Single substitutions in a minibinder modelled against a Menderavirus DNA helicase

The starting design was a minibinder of 90 residues, modelled with one strand paired along an exposed strand of its target and two helices resting on the neighbouring surface. The target was a DNA helicase from Menderavirus, possibly a single domain of that protein. All structures and outcomes described here come from comparing computed complexes, and none was measured.

Target sequence: MQERYDTFAEIADAAFGSILDFVESDKAKEVRKYLPRGQFVRDYATLRLNLGRQTGKTEWIVNNAARSDIVIVATQAQVEELTQRFKEKDYPVPYILKAESVQYRFRGQRDLDKIGETIFVDDASYLDQAKLNAAINEIAIHIKPDHIVFLG

Starting design: MSSSSSSSSDERRRRRRRRLRRGVTVDALPSELQRAARRIAARRGFADVRVTVEELAPDEPVSSSPDGIQVEVYLGGRRILFTITFFPSS

The predicted pose of the binder on its target:
Amino acid sequence: MQERYDTFAEIADAAFGSILDFVESDKAKEVRKYLPRGQFVRDYATLRLNLGRQTGKTEWIVNNAARSDIVIVATQAQVEELTQRFKEKDYPVPYILKAESVQYRFRGQRDLDKIGETIFVDDASYLDQAKLNAAINEIAIHIKPDHIVFLG
Amino acid sequence: MSSSSSSSSDERRRRRRRRLRRGVTVDALPSELQRAARRIAARRGFADVRVTVEELAPDEPVSSSPDGIQVEVYLGGRRILFTITFFPSS
Repeated sequence: MQERYDTFAEIADAAFGSILDFVESDKAKEVRKYLPRGQFVRDYATLRLNLGRQTGKTEWIVNNAARSDIVIVATQAQVEELTQRFKEKDYPVPYILKAESVQYRFRGQRDLDKIGETIFVDDASYLDQAKLNAAINEIAIHIKPDHIVFLG
Repeated sequence: MSSSSSSSSDERRRRRRRRLRRGVTVDALPSELQRAARRIAARRGFADVRVTVEELAPDEPVSSSPDGIQVEVYLGGRRILFTITFFPSS
């Protein structure tokens, strides 16, 4: 597991680093003046990692998600399993939510600048482009992310 | 296994994120991915590795690659697909 994780994490880290670097750039700040948040993230700051099964993508999330980040999963069982993995490593647990919970978890809050800077979507391999775009737009209505990472 | 250890771990992750922001630009991403792929191939004993880079139209479908790892990036107003294929030693 550790050797396999180290083997594929380098690819994920390089791609994620490019998104992080771009979001902080002067060009990105200029573009953001003129675009809705959802459109900016969709067109300028989205990463889709299709690393295959058993490549350690969930472990990569555990090693990269900070307390203020959001991790979206499909089922309550996955919420509980992922929470336990953070706890086993003695890591702060991020906001781990089912997709349907996003709109209610932060309801009534318009300015969440310190929550959801990065949103990780686990098990996203089956989303076509239209569903992916819709998911990004829905997330951006409720949260102000800088970038989104789909792992599939 | 203490609360202070948890705080230290969170700071370590924040520092990791800052290190990941070390100036990998959109134009440099193909080279960075190719370099990472070559390190993996050498470490795992693959005979070769190929990185294919395609810029895609916004609505262009992506063909699945049964033997490759696909990284799709929407970055800087561009949609870029990287396909990384490892070839066994024999």

The binder's second strand made backbone hydrogen bonds from Gln70, Glu72 and Tyr74 to the target strand running from Ala45 to Asn50. Between them, binder Ile69, Val71 and Leu75 lay against a hydrophobic surface that included target Phe8, Ile11, Ile19, Phe22 and Leu49. The binder's second helix placed Ile40 on target Thr7 and Ile11, while its Arg39 and Arg43 formed salt bridges with target Glu10. The arginine-rich first helix made largely polar contacts. Each round tested one substitution in the parent sequence, meaning the best design up to that point.

In the first round, the model suggested that Leu20Ala did not affect recognition of the target. Binder Leu20, in the first helix, had rested on target Asp13 and Phe16, whereas the small alanine made no lasting contact. Binder Arg14 and Arg18 gained salt bridges to target Asp69 and Glu24, which may have offset the loss. The starting design remained the parent sequence.

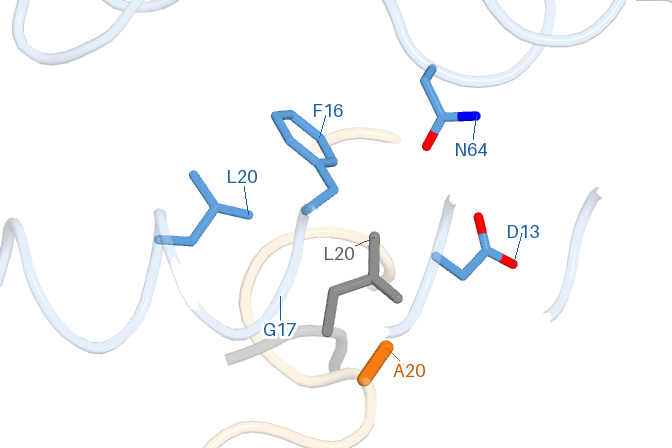
Leu20Ala near target Asp13, Phe16 and Leu20, with the old side chain in gray, the new one in orange and target residues in blue. These views use one predicted model apiece and draw its polar contacts as dashes; only those that persist from model to model count as bonds in the text.

Glu32Trp, in the binder's second helix, appeared inconsequential for predicted binding and was not retained. The glutamate had only grazed target Ala14, and the tryptophan settled against it. An alanine offers little surface to a large indole ring, so the added contact probably buried too little to matter.

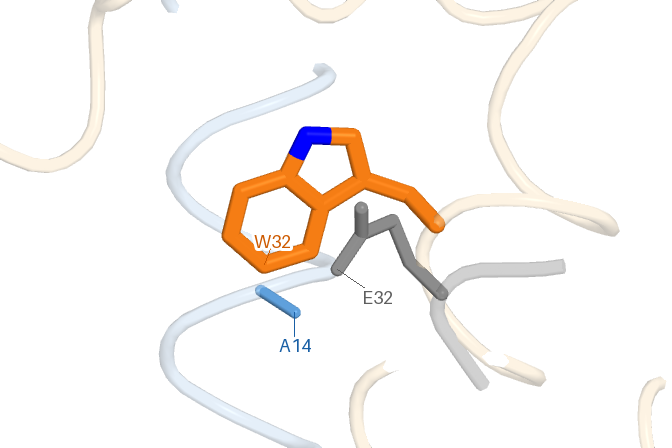
Glu32Trp beside target Ala14.

The binder carrying Pro58Ser matched the parent sequence in predicted binding. This loop proline had made marginal contact with target Gln129, and the serine had no consistent partner. Neither the rigid ring nor the hydroxyl that replaced it seemed important so far out on the periphery, and the proline was kept.

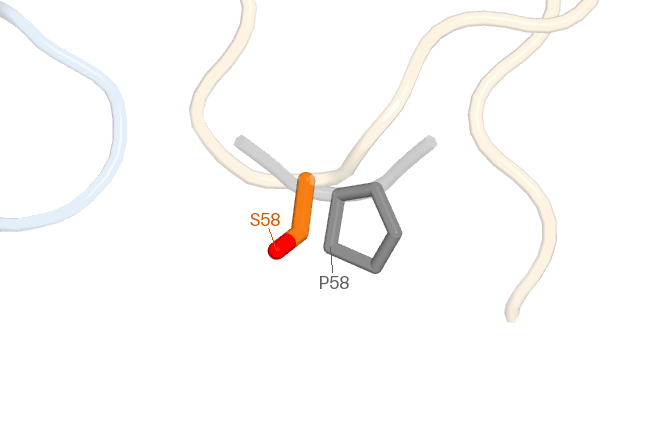
Pro58Ser, with the old binder laid onto the new pose and no target residue close enough to be drawn.

With Val73Ile, the binder was a stronger predicted hit than the parent sequence. Val73, in the pairing strand, had scarcely reached target Ile19, Thr46 and Leu47, but isoleucine packed against Ile19 and Leu47. Its extra methylene plausibly filled a hydrophobic gap while preserving the β-branching that suits a strand. Contacts of the first helix also changed: binder Arg12 gained hydrogen bonds to the backbone of target Val62 and Ala65, and binder Arg17 lost its salt bridge to target Asp69. This variant became the parent sequence.

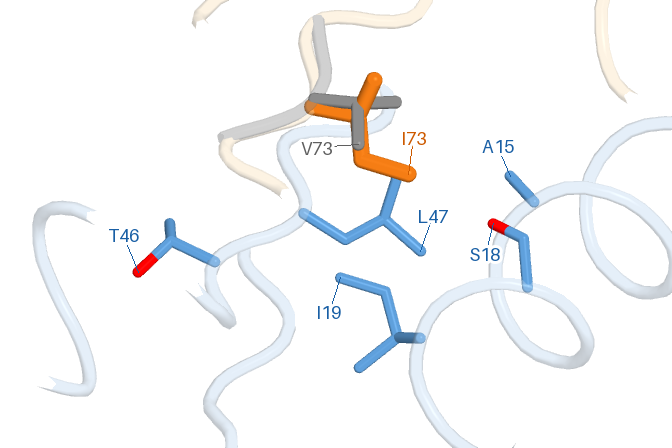
Val73Ile among target Ala15, Ile19, Thr46 and Leu47.

The binder bearing Tyr74Arg was predicted to perform like the parent sequence. The tyrosine had lain across target Arg42, Asp43 and Thr46 and formed a hydrogen bond with target Gln129. Of these side-chain contacts, arginine kept only the one with Thr46, but the backbone bonds to target Ala45 and Thr46 survived. The aromatic ring therefore seemed replaceable, at least by another long side chain. Tyr74 stayed in place.

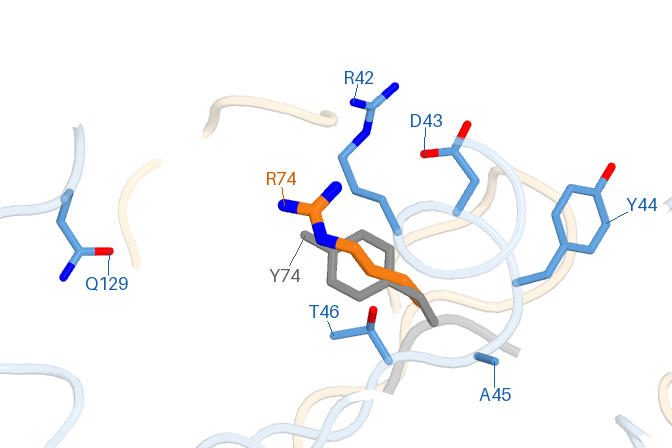
Tyr74Arg with target Arg42, Asp43, Thr46 and Gln129.

Once Arg17Phe was introduced into the first helix, the modelled interaction weakened. The arginine had leaned on target Leu20, and the phenylalanine touched target Asp13, Phe16 and Gly17 as well. However, the binder shifted on the target, losing the hydrogen bonds from its Arg12 and a salt bridge between its Arg13 and target Glu117. The ring may have been accommodated only at the expense of the wider fit, and the substitution was discarded.

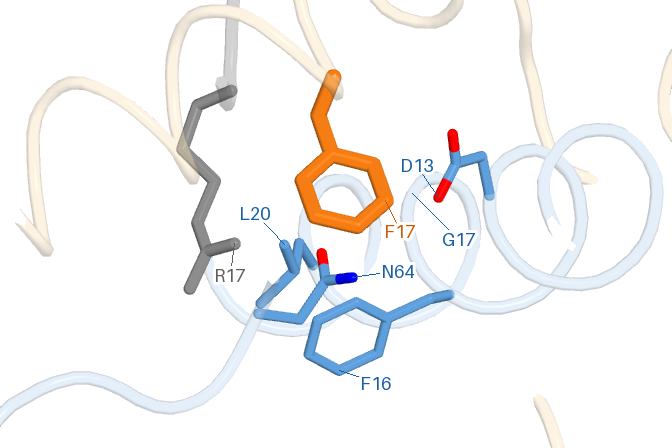
Arg17Phe near target Asp13, Phe16, Gly17 and Leu20, with the old binder laid onto the new pose.

The model indicated that Val71Ile hindered recognition of the target. Val71, in the pairing strand, had packed on target Leu49, and isoleucine reached target Ile11 in addition. Elsewhere, binder Phe86 gained contact with Ile11, while the first helix lost contacts with target Val62 and Leu20. The same chemical change had helped at position 73, so the space at position 71 was perhaps already filled. Valine was retained.

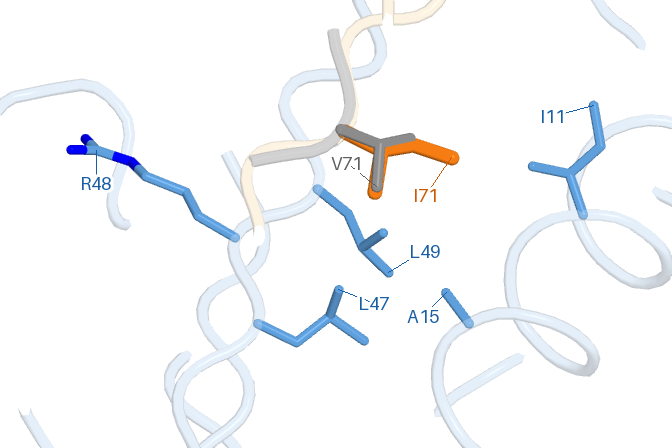
Val71Ile with target Ile11, Ala15 and Leu49.

Glu72Pro proved highly unfavorable to predicted binding and was rejected. Glu72 had paired through its backbone with target Arg48 and also lain against that residue. With proline, the model could no longer place the binder reliably, so no new contacts could be assigned. Proline lacks an amide hydrogen and fits poorly within a β-sheet, and it most likely disrupted the middle of the strand pairing.

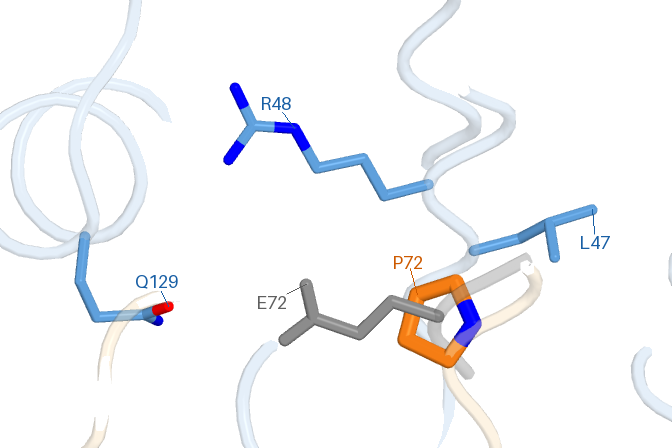
Glu72Pro near target Leu47 and Arg48, with the variant laid onto the earlier design's pose.

Carrying Arg44Tyr, the binder equalled the parent sequence in modelled binding. Arg44, in the second helix, had just brushed target Asp6, whereas tyrosine lay against target Glu3, Asp6 and Thr7. This polar, acidic patch presumably offered little reward for covering it with an aromatic ring, and the substitution was not adopted.

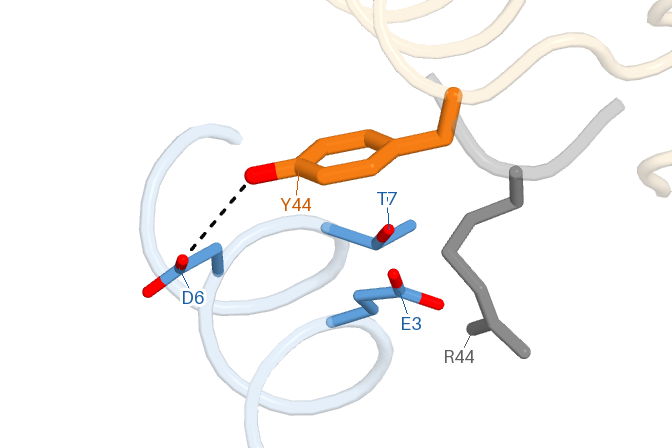
Arg44Tyr beside target Glu3, Asp6 and Thr7.

Leu75Met gave a stronger predicted hit than the parent sequence. Leucine, at the end of the pairing strand, had packed on target Ile19 and Phe22. Methionine preserved those contacts and extended to target Ser18, while binder Arg44 came to rest on target Glu3. A longer, unbranched and flexible side chain may have followed this surface more closely. Met75 joined Ile73 in the new parent sequence.

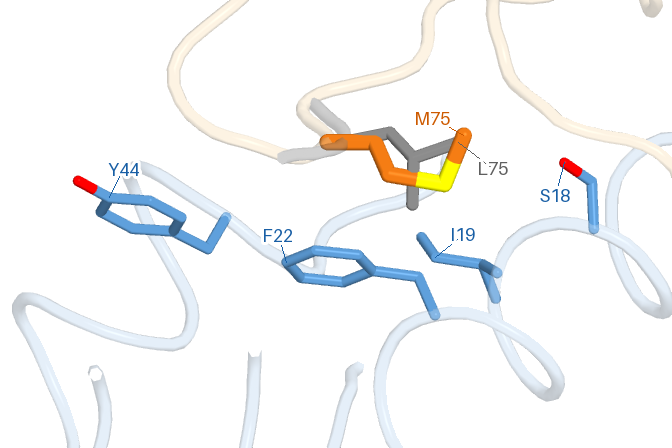
Leu75Met with target Ser18, Ile19 and Phe22.

The binder bearing Tyr74Asp underperformed the parent sequence in the predictions and was set aside. Aspartate kept the backbone pairing and the contact with target Thr46, but lost the tyrosine's packing on target Leu132 and its hydrogen bond to target Gln129. Binder Arg79 also lost its bond to Gln129. Since arginine had been tolerated without the tyrosine's hydrogen bond, that loss alone was an unlikely cause. The shortness of aspartate, or its negative charge near target Asp43, would better explain the difference.

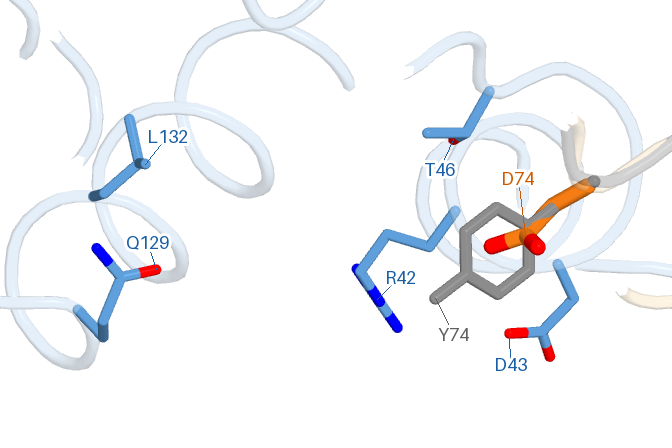
Tyr74Asp with target Asp43, Thr46, Gln129 and Leu132.

When Arg21His was introduced, the predicted interaction weakened sharply. The arginine, in the loop after the first helix, had been in only glancing contact with target Asp21. Histidine instead sat against target Asp13, Ala14 and Gly17, and binder Asp10 and Arg12 lost hydrogen bonds to the backbone of target Ser68, Val62 and Asn63. The first helix may have been displaced, although the contacts did not fully explain so large an effect. Arg21 was kept.

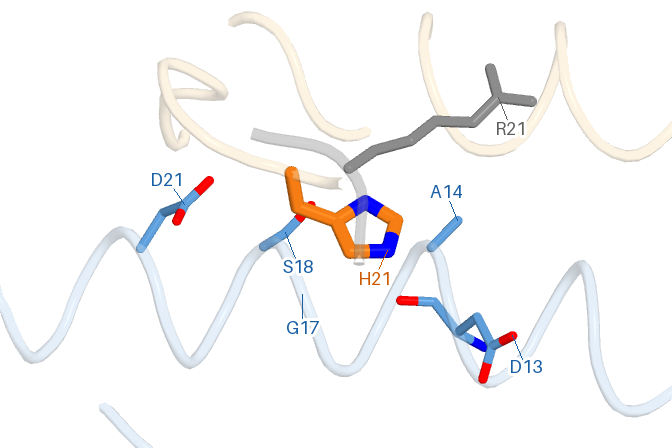
Arg21His near target Asp13, Ala14, Gly17 and Asp21.

According to the model, Val71Phe impaired recognition of the target. Phenylalanine added target Ile11 and Ala15 to the valine's contact with Leu49. The first helix again rearranged, with binder Asp10 and Arg12 losing hydrogen bonds and binder Arg16 and Arg17 finding new partners. Both larger residues tried at position 71 had thus touched more of the target yet fared worse, which suggested that space there was limited. The parent sequence was unchanged.

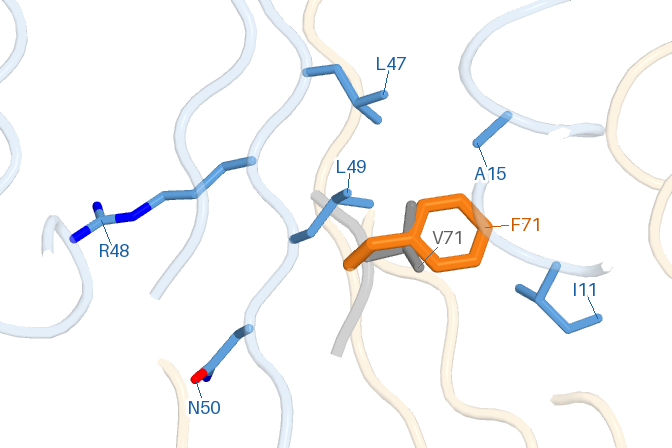
Val71Phe among target Ile11, Ala15, Leu47 and Leu49.

Gly77Phe appeared strongly unfavorable to modelled binding and was not carried forward. The glycine, in the loop following the pairing strand, had formed a backbone hydrogen bond with target Asp43. Phenylalanine lost that bond and only skimmed target Asp43 and Tyr44, while binder Asp10 lost its hydrogen bonds to target Arg67 and Ser68. Glycine can adopt backbone angles that are costly for other residues, and the turn probably depended on that freedom.

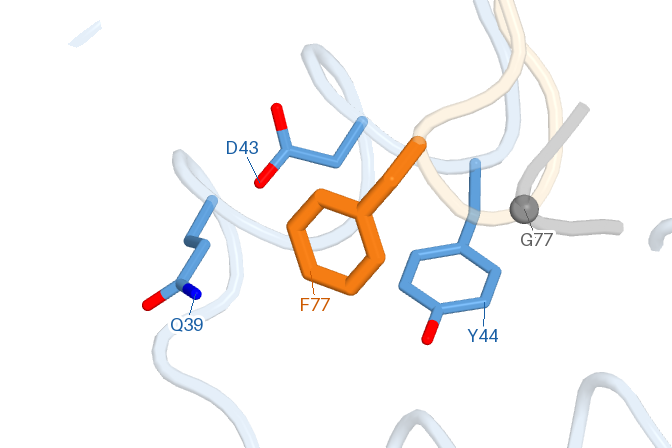
Gly77Phe near target Gln39, Asp43 and Tyr44.

The binder carrying Glu72Asp was predicted to outperform the parent sequence and replaced it. Aspartate preserved the negative charge and, unlike proline, the backbone pairing with target Arg48. It gave up the glutamate's packing on Arg48, and binder Tyr74 lost contact with target Leu132. The contacts did not account for the improvement.

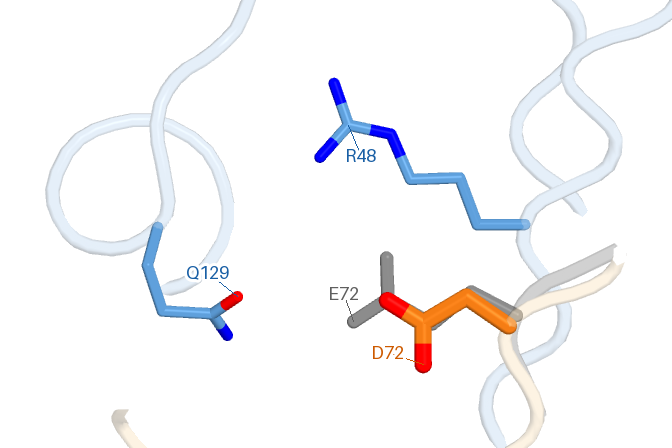
Glu72Asp with target Arg48 and Gln129.

The best design overall combined Glu72Asp, Val73Ile and Leu75Met, all in the pairing strand. Its interface was modelled with confidence, and its predicted binding was far better than that of the starting design.

Final design: MSSSSSSSSDERRRRRRRRLRRGVTVDALPSELQRAARRIAARRGFADVRVTVEELAPDEPVSSSPDGIQVDIYMGGRRILFTITFFPSS

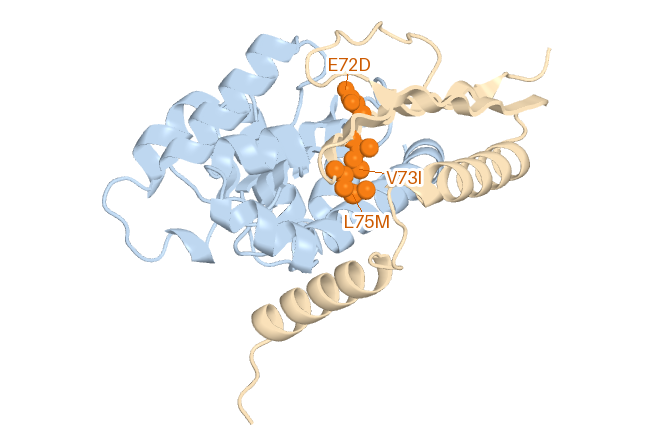
The whole final complex, with the target in pale blue, the binder in pale orange and the side chains that differ from the start as orange spheres.

Taken together, the predictions favored a binder with uninterrupted backbone pairing from positions 70, 72 and 74 to target Ala45 through Asn50, followed by a loop retaining Gly77. The hydrophobic side chains of that strand needed to be matched in size to their sites: valine at 71 against target Leu49, isoleucine at 73 against target Ile19 and Leu47, and methionine at 75 against target Ser18, Ile19 and Phe22. Aspartate was preferred at 72, and a long side chain, tyrosine or arginine, suited 74. Binder Ile69 and Ile40 on target Ile11, and the salt bridges from binder Arg39 and Arg43 to target Glu10, were present in both the starting and final designs but were never varied.

The predictions argued against proline at 72, extra bulk at 71, aspartate at 74, phenylalanine at 77, and replacing Arg17 with phenylalanine or Arg21 with histidine. Aromatic residues at the peripheral positions 32 and 44 brought no predicted benefit. What the models favored for this target was an intact strand pairing with closely fitted hydrophobic side chains, and touching more of its surface was not in itself an advantage.